# Fitting a helical minibinder to an MtnX-like phosphatase

How can a small protein grip a surface that mixes oily side chains, charged groups and exposed backbone? It must cover the nonpolar patches without stranding polar atoms that would otherwise bond to water. That is the problem at this site on an MtnX-like HAD-IB family phosphatase from Alphaproteobacteria.

Target sequence: MTYRLLCDFDGTVSLCDVTDLLLEAFAEPGWQAIEERWQAGEIGSAACMAQQVALMRAGRAALDALLDSVRIDPAFPDFVAFCREEGLPLAIVSDGLDYAIARILAANGITGVPILANHLDFRPGNRFAMSSPRAAADCGAGAGTCKCAIAQENALTGQPVVLIGDGRSDFCVSNRVDFVFAKDRLVEYCGENGIPHHAFEGFAEVAPVLLRLLAMPVPRLDEALATGQGER

Starting binder, 87 residues: MLSERNRRILQLNFILVAKYAKGDIESLADKFVEYAEKRYGVTVPTLEAILEEVIEEMEEEGEDEEFLETLKEALKRLREIKRERRR

A model of the two together, with the target as the first chain:
């Protein structure tokens, strides 16, 4: 049985919220006021983040140095290698910035993992813009990356879809997948809502559970059902 | 019609949901039914049959009695839901 893995980044792989880190380091004053407008319902999540990114000022070297300092779960590189060895498709699905995620992963020796995220565009004068290639028109939060739409696309392959996540941005999509590796607030949410899940605190725990799921024997239900009771 | 693959997934998911149940299996059974109907298009009688077979398999494997009792409580709730929906 082959699983398709959709993995959140901020708070799941990374030990911090990378977008907040970037805004605190590089955004001109006023980015918190933009967030307040989002909280008040005046703008959507993608619009909020796009306006905040437009306030960022940094040269490439300063940006890269900050991103190179971001720590990730120390077991995540081994988890990526495990997925490759087992033929398990793995993608990062995030409301963060593609450049930032790619840079952080590369600093840890990880390349070639698909990243479905907001696009960071570099502008003259150490400025930035953001676009959202994975947005969906019917996304209630106005998110730049619609995780539910991505999960639906992966479900069309006919393979089971697994979410690896941690927080509120994963609540909706957790109802759209076949299984969840959950940490932090997502554990409570899945438990309260009858969503199949396994709690984890670090990526060292995930591969052993996946191996058990892959190796788990099929119950002998098919002999009773194969007598034609369900096929008539 | 439920495919063999989706039947396998539902069997595993019953086990996983029951593993994380913390004494409120009736409420979790209701929510799992809603999840399974939405995700897989299954009926409650089909879920009942799947859970009966999971319980039988877990008994043969010598699973913990407390866990088995949780599954049996879930089965009892599924049977109640089935009766309620026929009305």
């Amino acid at each position: 049985m082959t699983y398709r893995l959709l993995c959140d980044f901020d708070g799941t792989v990374s030990l911090c919220d990378v977008t907040d880190l970037l805004l605190e380091a590089f955004a001109e004053p006023g980015w918190q006021a933009i967030e307040e407008r989002w909280q008040a319902g005046e703008i959507g999540s993608a619009a909020c983040m796009a306006q905040q990114v437009a306030l960022m000022r940094a040269g490439r070297a300063a940006l890269d140095a900050l991103l190179d300092s971001v720590r990730i779960d120390p077991a995540f590189p081994d988890f990526v290698a495990f997925c490759r060895e087992e033929g398990l498709p793995l993608a990062i699905v995030s409301d963060g910035l593609d450049y930032a995620i790619a840079r952080i992963l590369a600093a840890n020796g990880i390349t070639g993992v698909p990243i479905l995220a907001n696009h960071l565009d570099f502008r003259p004068g150490n400025r930035f813009a953001m676009s959202s290639p994975r947005a969906a028109a019917d996304c209630g939060a106005g998110a730049g990356t619609c995780k539910c739409a991505i999960a639906q696309e992966n479900a069309l392959t006919g393979q089971p879809v697994v979410l690896i996540g941690d927080g509120r941005s994963d609540f909706c999509v957790s109802n759209r997948v076949d299984f969840v590796f959950a940490k932090d607030r997502l554990v409570e949410y899945c438990g309260e809502n009858g969503i199949p899940h396994h709690a984890f605190e670090g990526f060292a725990e995930v591969a052993p559970v996946l191996l058990r799921l892959l190796a788990m024997p099929v119950p002998r239900l098919d002999e009773a059902l194969a007598t034609g009771q369900g096929e008539r | 019609m439920l495919s063999e693959r989706n039947r396998r997934i539902l069997q595993l998911n019953f086990i996983l949901v029951a593993k994380y149940a913390k004494g409120d299996i009736e409420s979790l059974a209701d929510k799992f039914v809603e999840y399974a109907e939405k995700r897989y298009g299954v009926t409650v009688p089909t879920l009942e049959a799947i859970l009966e077979e999971v319980i039988e398999e877990m008994e043969e494997e010598g699973e913990d009695e407390e866990f088995l009792e949780t599954l049996k409580e879930a089965l009892k709730r599924l049977r109640e839901i089935k009766r309620e929906r026929r009305r």

All structures and outcomes here are computed, so every statement about binding rests on a prediction rather than a measurement. Each mutant is compared with the parent, the best design so far. Mutations are always in the binder, and target residues are marked as such.

## R to Y at position 5, R to K at position 8

Both sit in helix 1. R5 hydrogen-bonds to the backbone of target G158, and R8 rests against target M1 and V218. Is this mutant likely to gain or lose affinity?

Result: Likely neither, as predicted affinity holds and the parent stays. The binder shifts, with Y5 against target M1 and P160 and K8 against target P217. New packing may offset the lost hydrogen bond.

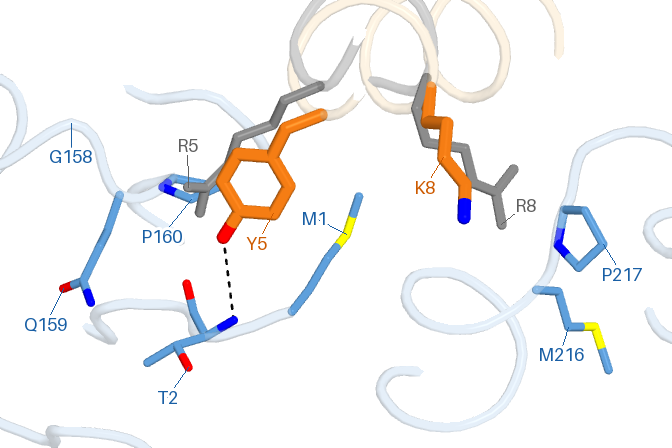
R to Y at position 5 and R to K at position 8 near target M1, P160 and P217, with old side chains gray, new ones orange and target residues blue. Throughout, dashed lines are the polar contacts of just the one model drawn; the text counts only contacts that most of the models share.

## Y to Q at position 20

Y20, in helix 1, lies against target H198 and hydrogen-bonds to it. Would binding suffer with glutamine here?

Result: No, predicted binding improves, and this mutant becomes the parent. Q20 bonds to the backbone of target H197 instead. A slimmer, flexible amide may suit this strand better than a rigid ring.

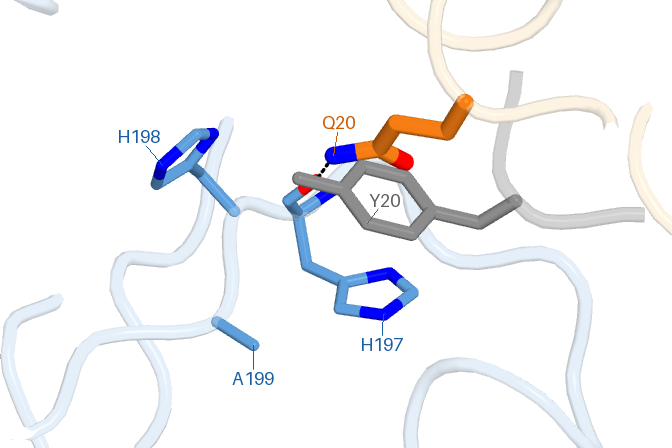
Y to Q at position 20, with target H197, H198 and A199.

## R to F at position 7, L to Q at position 16

In helix 1, R7 has no lasting contact in this parent, while L16 touches target F179. How would binding shift?

Result: It is predicted to weaken, so both mutations are dropped. The binder moves, F7 meets target P219, and Q16 lies against target F179 and L213. A polar amide among oily groups may be costly, though neither mutation is tested alone.

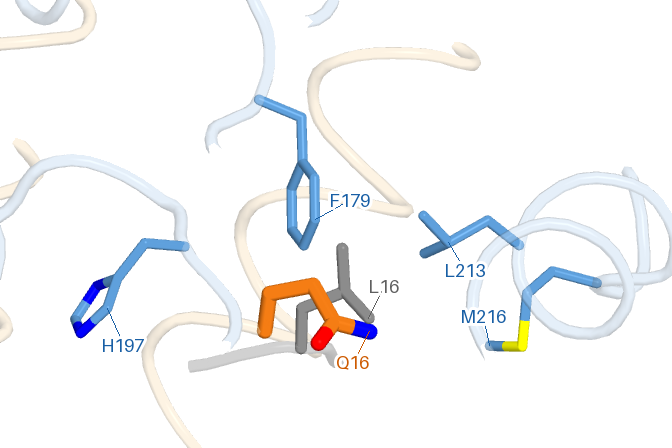
L to Q at position 16, with target F179 and L213.

## Y to F at position 35

Y35, in helix 2, leans on target P196 and hydrogen-bonds to the backbone of target V177. How does the mutant stack up against the parent?

Result: Roughly level in predicted binding, and the parent stays. In a shifted pose, F35 touches target N175 and P196, suggesting that the hydroxyl is dispensable.

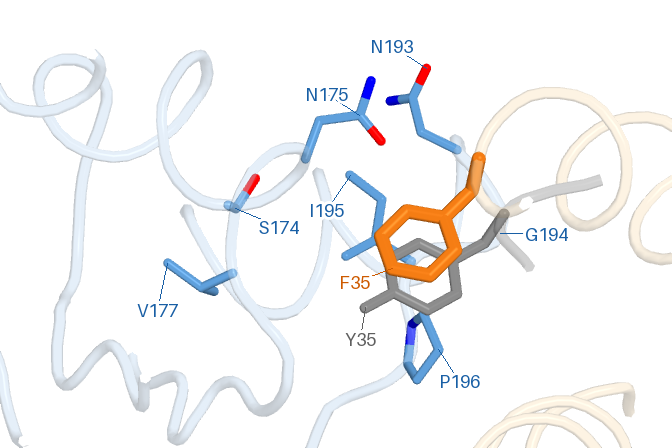
Y to F at position 35, with target N175, V177 and P196.

## L to Q at position 28

L28, in helix 2, makes no consistent contact with the target. What does glutamine do to binding?

Result: It leaves predicted binding as is, and is not kept. The binder shifts, and Q28 bonds to the backbone of target G191. That bond may only repay the cost of shedding water.

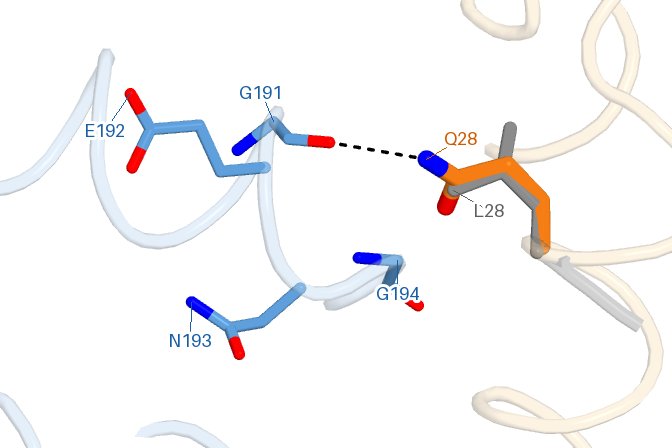
L to Q at position 28 near target G191, with the old binder laid onto the new pose.

## R to K at position 8, L to I at position 12

In helix 1, R8 touches target V218 and L12 touches target M216. Is affinity likely to rise or fall?

Result: It is predicted to rise, giving a new parent. K8 now meets target M216, while I12 only grazes a nonpolar patch that includes target F179 and L213. These light contacts do not clearly explain the gain, and neither mutation can claim it alone.

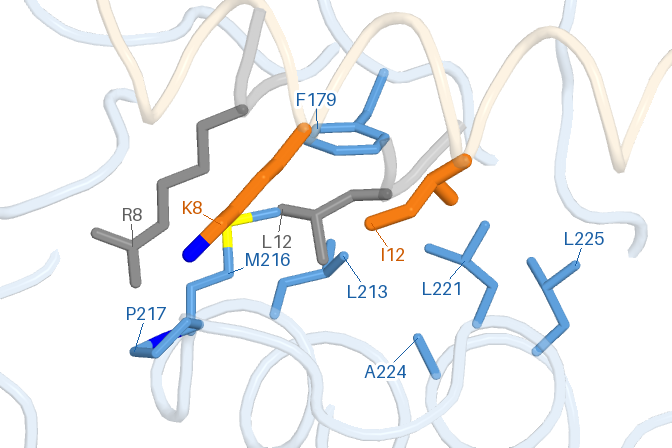
L to I at position 12 and R to K at position 8, with target F179, L213 and M216.

## R to Y at position 5

In this parent, R5 rests on target M1 and P160. Would tyrosine alone hurt binding?

Result: No, predicted binding holds steady, and the parent stays. Y5 touches the same residues, so a ring can apparently stand in for arginine's long stem.

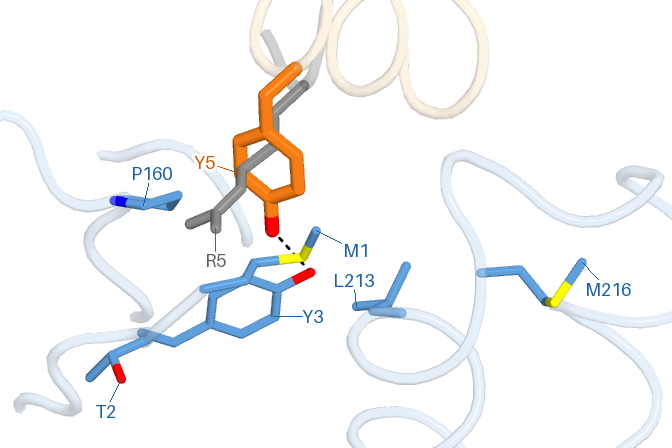
R to Y at position 5, with target M1 and P160.

## I to D at position 9, L to F at position 16, R to Q at position 39, V to Q at position 54

I9 nestles against target P160 and F179, and L16 brushes target H197 and L225. In helix 2, R39 forms a salt bridge with target D178, while V54 in helix 3 has no regular target partner. Which way would binding move?

Result: It is predicted to weaken greatly, and all four mutations are discarded. No reliable bound arrangement emerges, so the new contacts are unknown. Placing a charge against nonpolar residues and removing a salt bridge are plausible causes, but the blame cannot be divided.

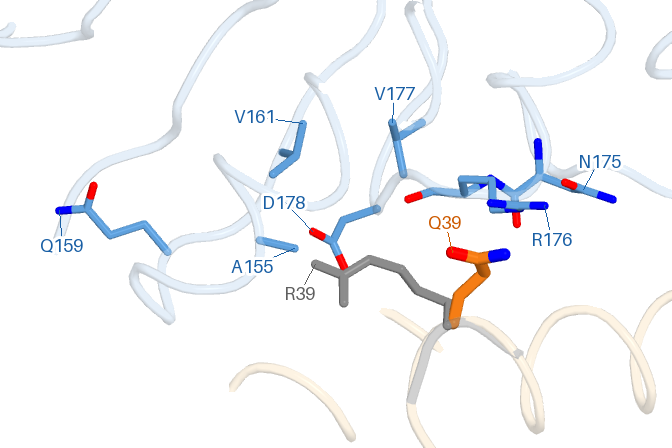
R to Q at position 39 near target R176, V177 and D178, with the mutant laid onto the parent's pose.

## I to V at position 9, L to Q at position 28

I9 again starts against target P160 and F179, and L28 skims target G191 through G194. How does this mutant compare with the parent?

Result: Far ahead in predicted binding, making it the new parent. V9 touches target P160 and D178, and Q28 bonds to the backbone of target G191. The binder resettles: R5 gains a salt bridge with target D178 and a backbone bond to target Q159, while Q20 loses its bond to target H197.

The smaller valine may permit this seating. However, Q28 was neutral only on an earlier parent and V9 is never tested alone, so the credit belongs to the pair.

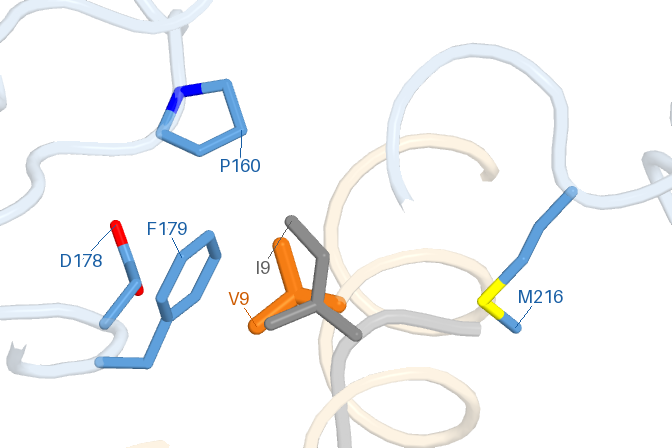
I to V at position 9, with target P160, D178 and F179.

## K to D at position 19

K19, in helix 1, holds its positive charge near the equally positive target R212. How does aspartate change binding?

Result: It erodes predicted binding, so the parent stays. D19 finds no stable partner. Binder K8 also loses a backbone bond to target M216, and binder E63 loses its salt bridge with target R212. Aspartate may be too short to exploit its opposite charge.

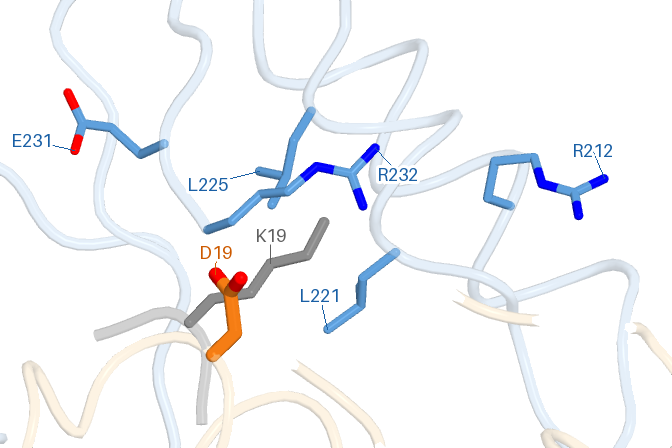
K to D at position 19, with target R212.

## K to E at position 19

The same lysine beside target R212 now becomes glutamate. Is a gain or a loss of affinity likely?

Result: A gain is predicted, and this mutant becomes the parent. E19 forms a salt bridge with target R212, although binder E63 again loses its own. Glutamate carries aspartate's charge one methylene farther out, so reach probably makes the difference.

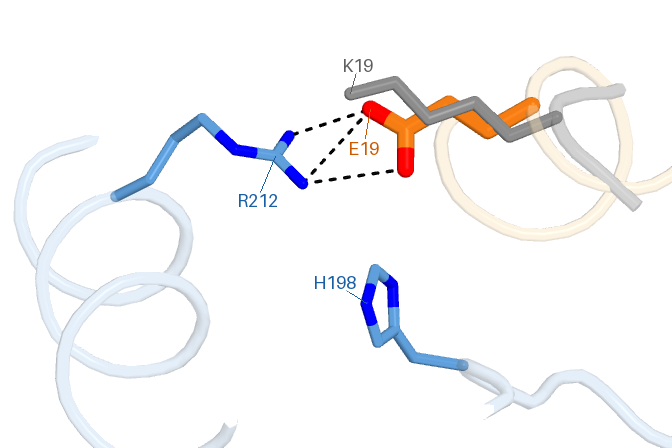
K to E at position 19, with target H198 and R212.

## R to Y at position 5, Y to H at position 35

R5 now pairs with target D178 and bonds to the backbone of target G158 and Q159. Y35 covers target N175 and G194 through P196, and bonds to the backbone of target V177. Would binding suffer?

Result: No, it is expected to hold steady, and the parent stays. The backbone bonds go, but Y5 hydrogen-bonds to target D178 and H35 preserves the ring packing, which may be enough.

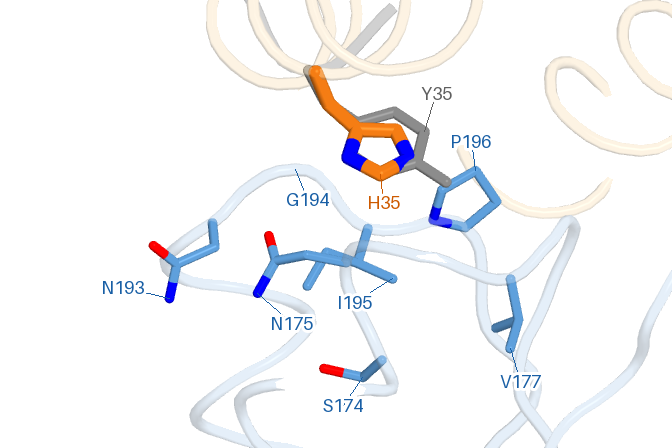
Y to H at position 35, with target N175, V177 and P196.

## A to G at position 18, F to Y at position 32, Y to F at position 35, E to S at position 57

A18, in helix 1, has no persistent target contact. In helix 2, F32 and Y35 both touch target P196, with Y35 also bonding to target V177. E57, in helix 3, rests on target P217. How would binding respond?

Result: It is predicted to strengthen, and all four mutations carry forward. S57 bonds to the backbone of target P217, Y32 and F35 keep their packing without the bond to target V177, and G18 still has no partner. The serine's bond could help, but this mutant does not isolate it.

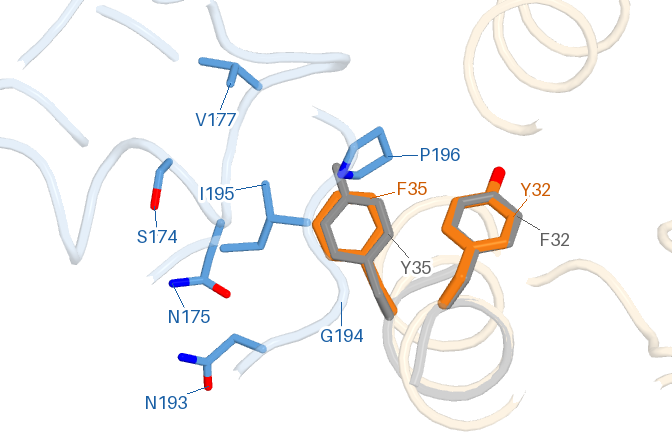
Y to F at position 35 and F to Y at position 32, with target N175 and P196.

## Q to M at position 11

Q11, in helix 1, lies against target V218. Where does the methionine mutant stand relative to the parent?

Result: About level in predicted binding, so Q11 stays. M11 touches target M216, P217 and P219, but binder N13 loses its backbone bond to target D178. Gains and losses may cancel.

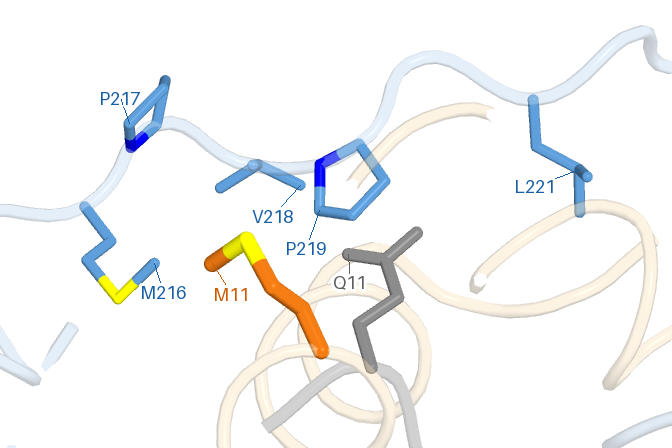
Q to M at position 11, with target M216 through P219.

## L to R at position 16, E to Y at position 19

L16 sits among target F179, P196, H197 and L213, and E19 pairs with target R212. What do these mutations do to binding?

Result: They sharply erode predicted binding and are dropped. R16 retains only target F179, while Y19 lies against target R212 and M216 without a salt bridge. Binder R5 also loses contacts. A charge in the oily patch and the lost ion pair could both contribute.

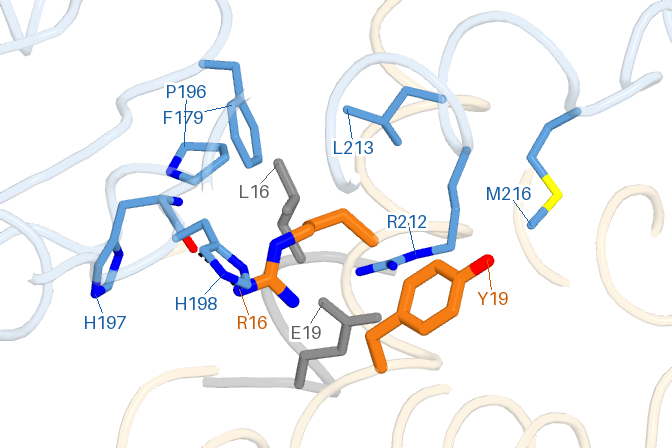
L to R at position 16 and E to Y at position 19, with target F179, R212 and L213.

## The final design

The best design is the mutant that introduces G18, Y32, F35 and S57, and it also inherits K8, V9, I12, E19, Q20 and Q28. Its interface is confidently modelled, and its predicted binding is far better than that of the starting binder.

Final sequence: MLSERNRKVLQINFILVGEQAKGDIESQADKYVEFAEKRYGVTVPTLEAILEEVIESMEEEGEDEEFLETLKEALKRLREIKRERRR

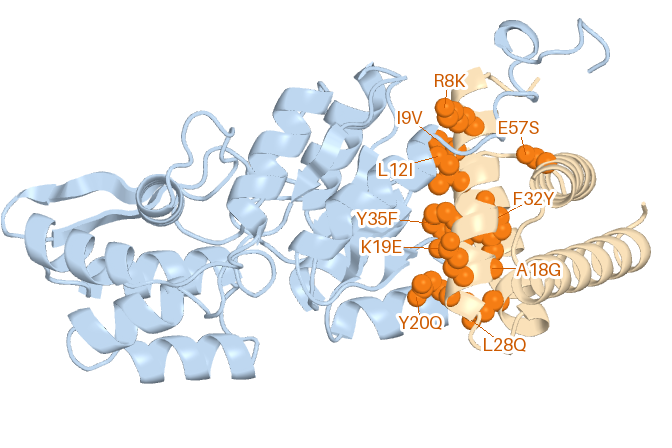
The whole final complex, with the target pale blue, the binder pale orange and side chains that differ from the start as orange spheres.

## What this target wants

The predictions favor compact nonpolar side chains along helix 1: V9 against target P160, and I12 and L16 against target F179 and L213. They also favor rings at binder positions 32 and 35 over target P196, with no hydroxyl required at 35.

Around this core, the preferred design surrounds target D178 with binder R5, N13, R39 and Y40, although tyrosine also serves at position 5. Position 19 does best with glutamate, which reaches target R212, and position 20 prefers glutamine to tyrosine. Binder Q28 and S57 bond to exposed target backbone, though neither shows a benefit alone.

The predictions argue against aspartate at position 19. With less certainty, because these mutations come in groups, they also discourage charge at position 9, polar or bulky replacements for L16, and giving up the salt bridge from binder R39.